How does a binder grip a surface that offers little charge and little bulk? This site on a RidA family protein from Pseudomonadota is a helical stretch flanked by glycine-rich loops, where methionines and prolines lie among serines and backbone groups. A partner has to cover the greasy patches while accommodating the polar atoms between them.

Target sequence: MAGKSGVTYVNPPSAPPVQGMYSHVARMQPGELAFIAGQVAIDAKGVPVGVGDMAAQVNAVFANLEAILKDLGAGFESIVQFTTYLTKADNIPAFMSARSALFPKLFPGGKCPPNTLLVIDRLVKPEFLIEVEAIARVPG

The starting design is a 74-residue minibinder with two helices: DDELDEILEELETQIQFTDQFIYELRFLRSLSGNSKNLKKSIKKAKKRIKKSLKKIKKLVKKYKKALKKAEKKQ

All structures and binding effects here are computed predictions, not experimental results. Each mutant is built from and compared with the reference, the best design so far.

## Position 13

Q: What does T13A, in the binder's first helix, do?

A: It is predicted to improve binding. T13 touches target G109 and hydrogen-bonds to its backbone. Alanine gives up the bond but keeps the contact, and binder Q16 now reaches target G110 and K111. A smaller side chain may let the helix settle against this loop. The T13A mutant becomes the reference.

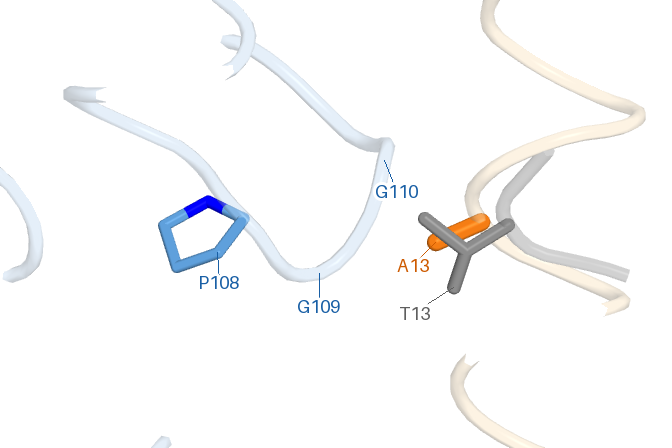
T13A beside target P108, G109 and G110, with the old side chain in gray, the new one in orange and target residues in blue. Throughout, dashed lines are the polar contacts of just the one model drawn; only those that persist from model to model count as bonds in the text.

## An aromatic at 24

Q: How does E24F, further along that helix, fare?

A: It ranks lower. E24 lies against target M96 and hydrogen-bonds to target S100 and the S97 backbone. Phenylalanine covers target P93, M96 and S97 but makes neither bond, and binder R48 loses its own bond to the S97 backbone. The added nonpolar contact apparently cannot repay those losses.

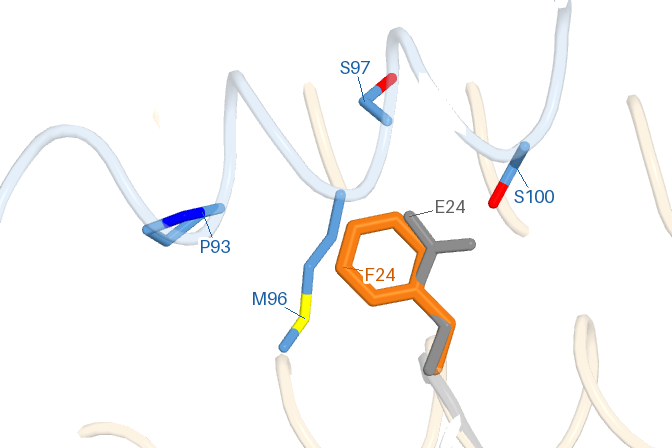
E24F with target P93, M96, S97 and S100.

## Alanine at 24

Q: What about a small side chain, E24A?

A: The predicted effect is negative. Alanine only grazes target M96 and loses the glutamate's hydrogen bonds, although binder R48 gains contact with target A101. With both a large and a small nonpolar residue falling short, this spot seems to need polar chemistry.

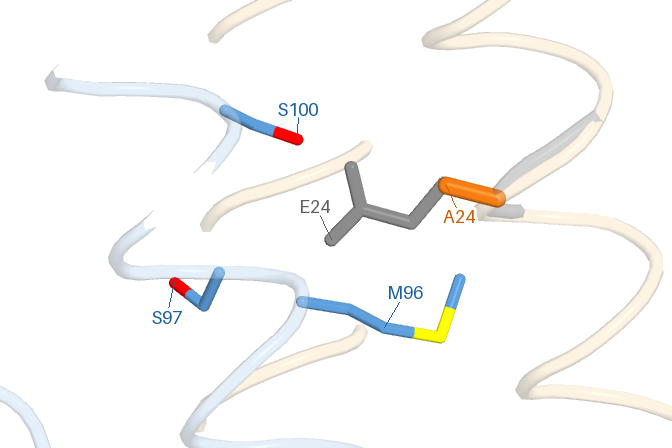
E24A with target M96, S97 and S100.

## Positions 13, 38 and 44

Q: What happens with A13M/L38F/K44Q, which spans both helices?

A: It scores far below the reference. M13 still meets target G109, and F38 still meets target P93. Q44 hydrogen-bonds to target S97, which lysine only brushed, and binder Y23 gains a bond to target Q19. These contacts do not explain the drop. The bulkier side chains may fit poorly, but no substitution is tested alone.

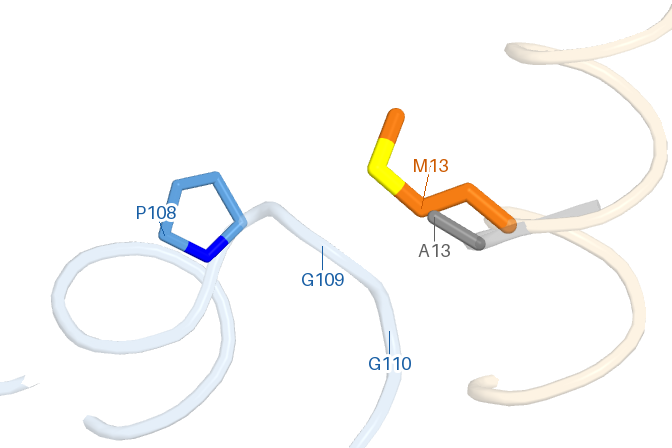
A13M beside target P108, G109 and G110.

## Lysine at 24

Q: How does a charge reversal, E24K, perform?

A: It is predicted to impair binding severely. The complex can no longer be modelled reliably, so there are no new contacts to read. Lysine cannot accept hydrogen bonds as glutamate does, and its positive charge may be unwelcome near target R99 and binder R48.

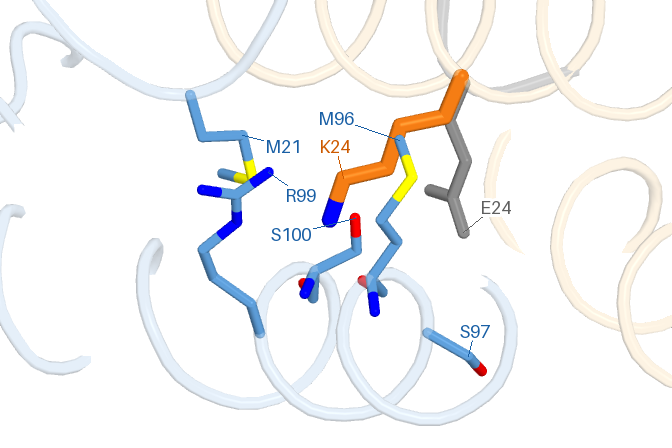
E24K laid onto the reference pose, with target M21, M96, S97, R99 and S100.

## Arginine at 24

Q: And arginine, in E24R?

A: This mutant also ranks far lower, with no dependable placement on the target. Arginine is a versatile hydrogen-bond donor, but it evidently cannot stand in for the carboxylate beside target S100. The shared result with lysine points to positive charge, length or both.

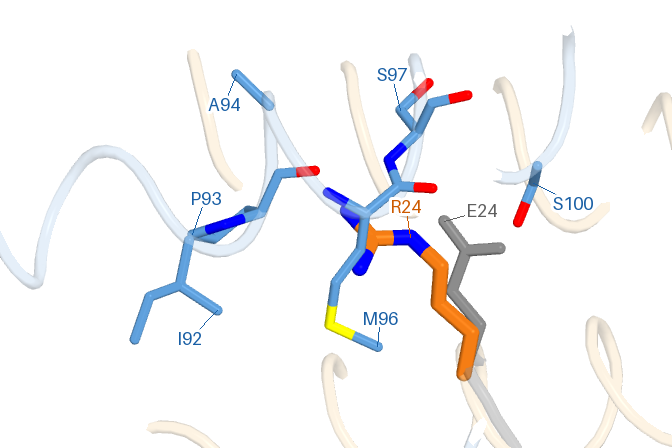
E24R laid onto the reference pose, with target P93, M96, S97 and S100.

## Arginine at 23

Q: What does arginine do one position earlier, in Y23R?

A: The predicted effect is neutral, and the reference stays. Y23 rests against target Q19 and G20 and hydrogen-bonds to the Q19 backbone, whereas arginine touches target V18 instead. Binder F27 leaves target I92, but F17 gains target P108 and Q20 bonds to the target's G110 backbone. The gains and losses may simply cancel.

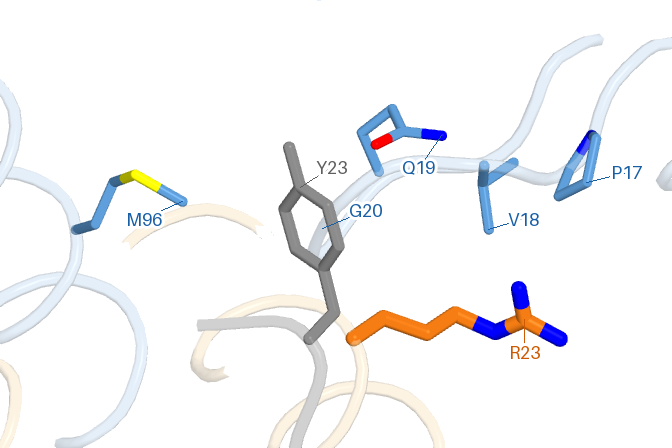
Y23R with target V18, Q19, G20 and M96.

## Position 48

Q: How does R48E, in the second helix, compare?

A: It scores below the reference. R48 reaches target S100 and hydrogen-bonds to the S97 backbone. The shorter glutamate holds no lasting contact, and binder Q16 also loses target K111. Arginine's reach and donor groups probably suit this helix, while a carboxylate could repel binder E24.

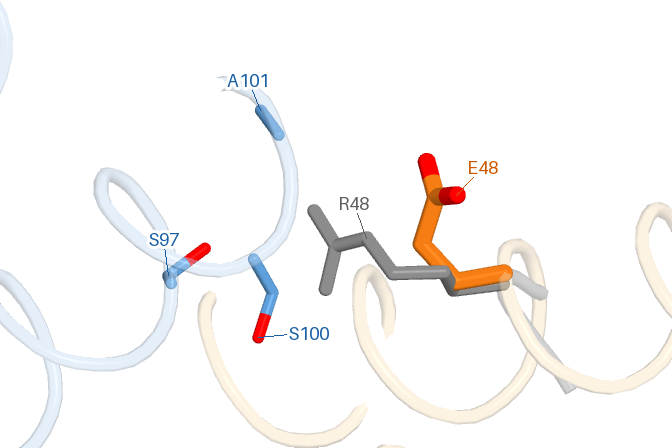
R48E with target S97, S100 and A101.

## Asparagine at 24

Q: What comes of a neutral polar residue, E24N?

A: The predicted effect is negative. Asparagine keeps the contact with target M96 and the hydrogen bond to target S100, but loses the bond to the S97 backbone. Binder R48 picks up target A101. Bonding to S100 is thus not enough, and glutamate's length or charge probably matters too.

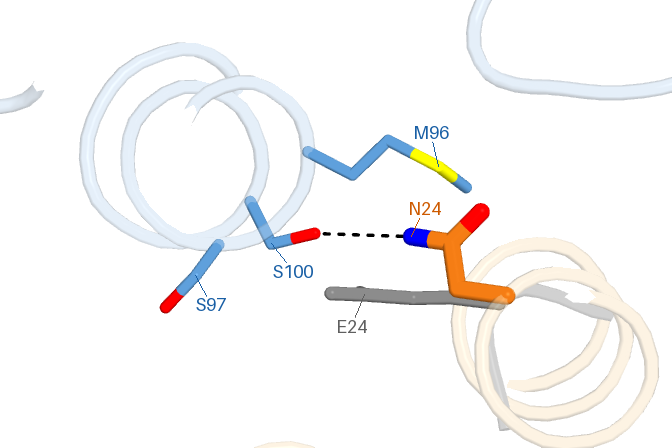
E24N with target M96, S97 and S100.

## Position 27

Q: What is the effect of adding a hydroxyl with F27Y?

A: The mutant ranks level with the reference and is not kept. Both rings sit against target I92 and M96, and the hydroxyl finds no hydrogen-bond partner on the target. The shared ring appears to do the work on this nonpolar patch.

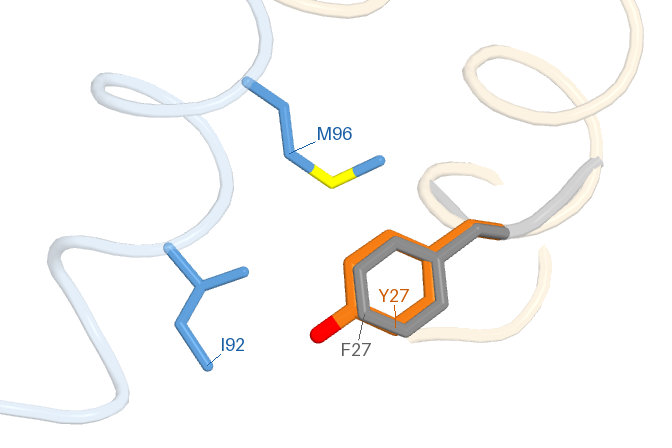
F27Y with target I92 and M96.

## Positions 24, 28 and 44

Q: How does E24K/L28P/K44Q fare?

A: It ranks far lower, and its binding mode is uncertain. E24K does this much on its own, so the other substitutions cannot be judged. Proline replaces a leucine that touches target P93, and would be expected to strain the first helix.

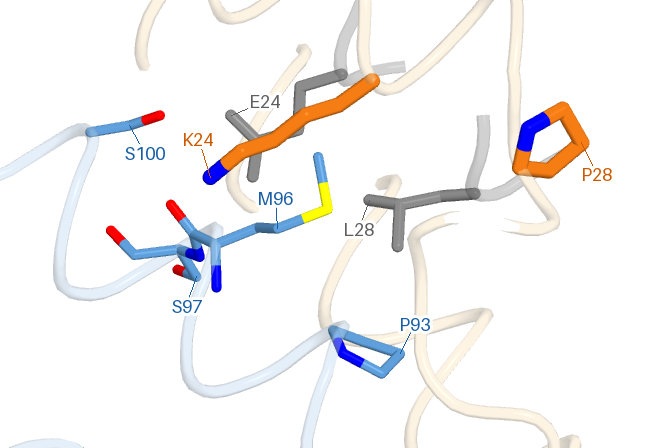
E24K and L28P laid onto the reference pose, with target P93, M96, S97 and S100.

## Positions 17, 20 and 48

Q: What does F17M/Q20M/R48E do?

A: The predicted effect is strongly negative. M17 keeps the phenylalanine's contacts with target M21, P104 and G110. M20 keeps target G20 and M21 and adds C112, and binder E24 gains target M21, but E48 has no stable partner. The drop exceeds that of R48E alone, suggesting that one or both methionines add a cost the contacts do not reveal.

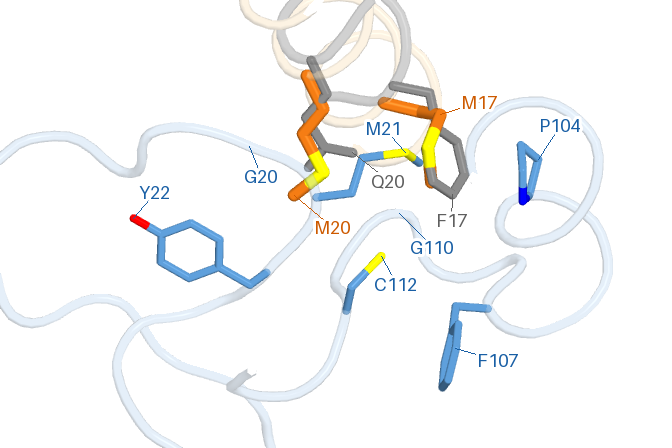
F17M and Q20M with target G20, M21, P104, G110 and C112.

## Positions 23, 41 and 44

Q: What follows from Y23A/S41A/K44E?

A: It scores above the reference and takes its place. A23 still touches target Q19, without tyrosine's backbone bond or its contact with target G20. A41, like serine, sits against target P93. E44 hydrogen-bonds to target S97, which lysine scarcely reached.

Elsewhere, binder F17 gains target P108, binder Q20 and N37 bond to the backbones of target G110 and D90 respectively, and binder F27 leaves target I92. The helices may be seating differently, helped by alanine's taste for helical structure. No single substitution can take the credit, especially as Q44 also bonded to S97 in a much poorer mutant.

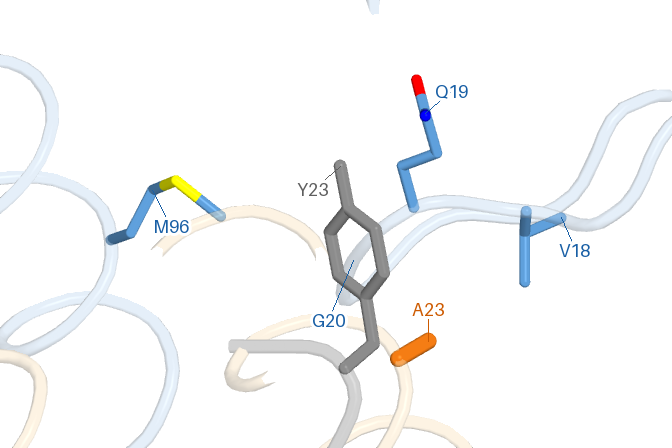
Y23A with target V18, Q19, G20 and M96.

## Glycine at 23

Q: How does removing the side chain, with A23G, affect the new reference?

A: Predicted binding is essentially unchanged, so alanine stays. Its contact with target Q19 gives way to glancing approaches to target V18, Q19 and G20. Together with Y23R, this suggests that the side chain here contributes little.

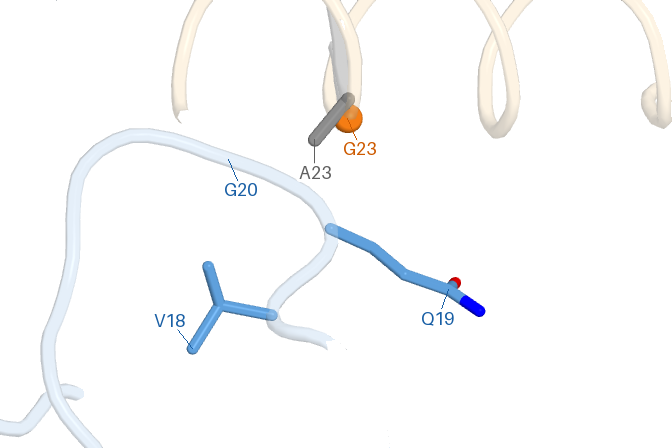
A23G with target V18, Q19 and G20.

## Positions 17, 21 and 48

Q: What is the result of F17D/F21L/R48S?

A: It is predicted to impair binding sharply. F17 spans target M21, P104, P108 and G110, and aspartate retains only P104. L21 loses target M21 and hardly reaches S100, while S48 gives up arginine's contacts with target S100 and A101. Binder E24 gains target M21 and L28 gains target M96. Lost coverage and a charge on a greasy patch are plausible causes, though their shares are unknown.

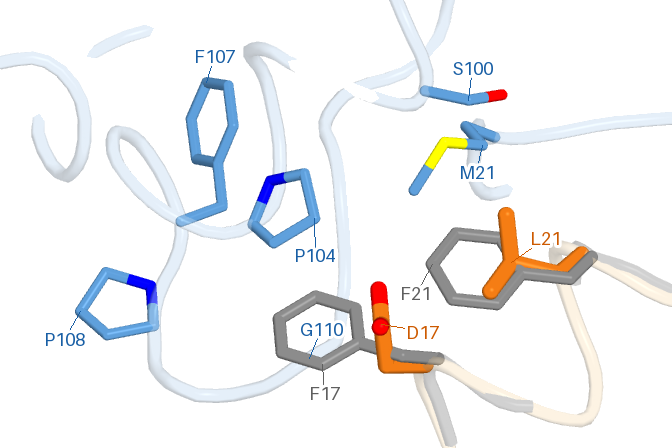
F17D and F21L with target M21, S100, P104, P108 and G110.

## Position 16

Q: What does the shorter amide of Q16N change?

A: It scores about even with the reference, which stands. Glutamine touches target G110 and K111, and asparagine reaches only G110. The K111 contact therefore seems to be worth little.

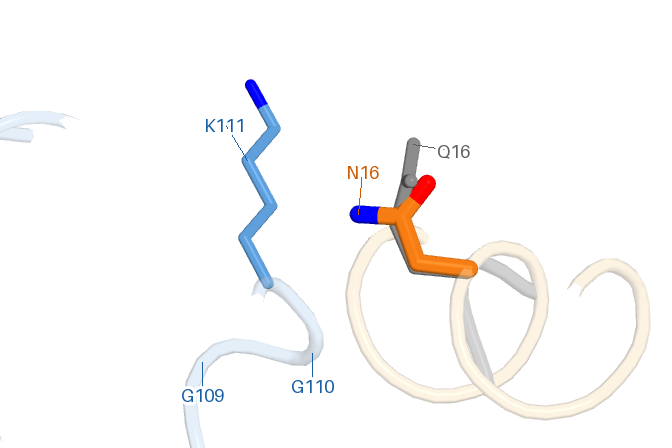
Q16N with target G109, G110 and K111.

## Positions 24, 27 and 31

Q: How does E24R/F27Y/L31R compare?

A: It ranks far lower, and no trustworthy complex emerges. In this reference, E24 touches target G20 and M96 and bonds to S100, F27 meets target Q19 and M96, and L31 just skims target P93. Earlier, F27Y was neutral and E24R very damaging, so R24 is the likely cause. L31R remains unjudged.

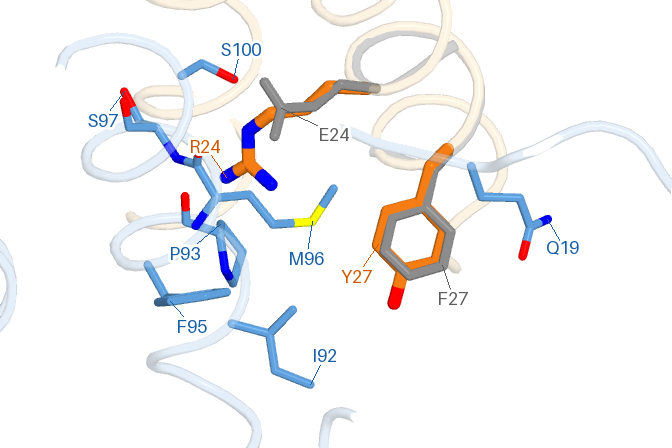
E24R and F27Y laid onto the reference pose, with target Q19, P93, M96 and S100.

## Positions 23, 24 and 48

Q: What happens with A23M/E24K/R48F?

A: The predicted effect is strongly negative, with the binder's position unresolved. The mutant replaces both E24 and R48, the charged residues that meet target S100, along with the alanine beside target Q19. Given its earlier result, E24K could account for the whole drop.

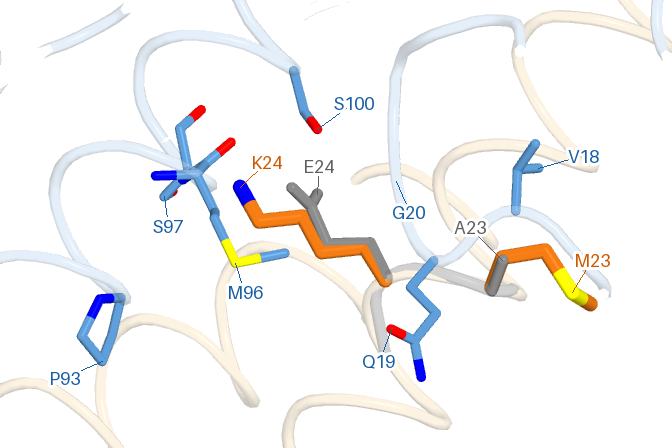
E24K and A23M laid onto the reference pose, with target Q19, G20, M96 and S100.

## Positions 20, 23 and 24

Q: And Q20L/A23H/E24Y?

A: It scores far below the reference and cannot be placed with confidence. Leucine cannot make glutamine's hydrogen bond to the target's G110 backbone, histidine adds bulk beside target Q19, and tyrosine removes the carboxylate at target S100. Losing polar anchors together may be the problem, but the effects cannot be separated.

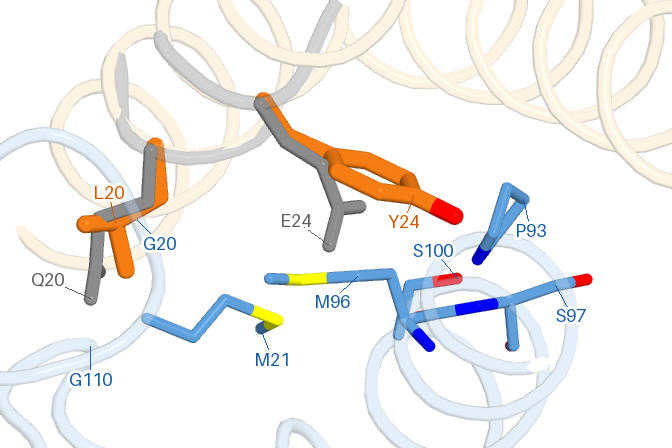
E24Y and Q20L with target G20, M21, M96, S100 and G110.

## What this target wants

The best design carries T13A/Y23A/S41A/K44E. It ranks far above the start, and its interface is predicted with confidence.

Final sequence: DDELDEILEELEAQIQFTDQFIAELRFLRSLSGNSKNLKKAIKEAKKRIKKSLKKIKKLVKKYKKALKKAEKKQ

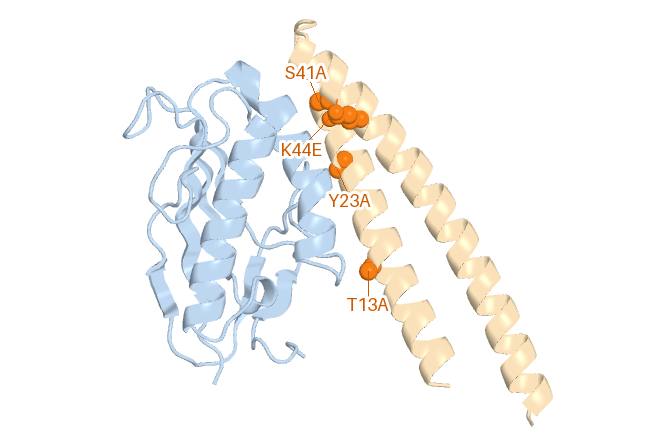
The final complex, with the target in pale blue, the binder in pale orange and the side chains that differ from the start as orange spheres.

The predictions most clearly favor glutamate at binder position 24, lying against target M96 and bonding to S100. Every replacement ranks lower, and among single substitutions the positive charges do worst. Arginine at 48, over target S100 and A101, is preferred to glutamate.

Around that pair, the favored design covers nonpolar surface with rings. Binder F17 spreads across target M21, P104, P108 and G110, and F21 meets target M21 and S100, though these are only changed in combinations. Position 27 takes phenylalanine or tyrosine against target M96. Binder L28, L38 and A41 gather around target P93, while Q20, N37 and E44 supply hydrogen bonds whose individual value is untested.

Near the target's loops, small side chains suffice. Alanine is preferred to threonine at binder position 13, and positions 16 and 23 tolerate the single substitutions tried. The predictions argue against positive charge at 24, against shortening R48 to an acid, and against trading the polar anchors for extra greasy contact.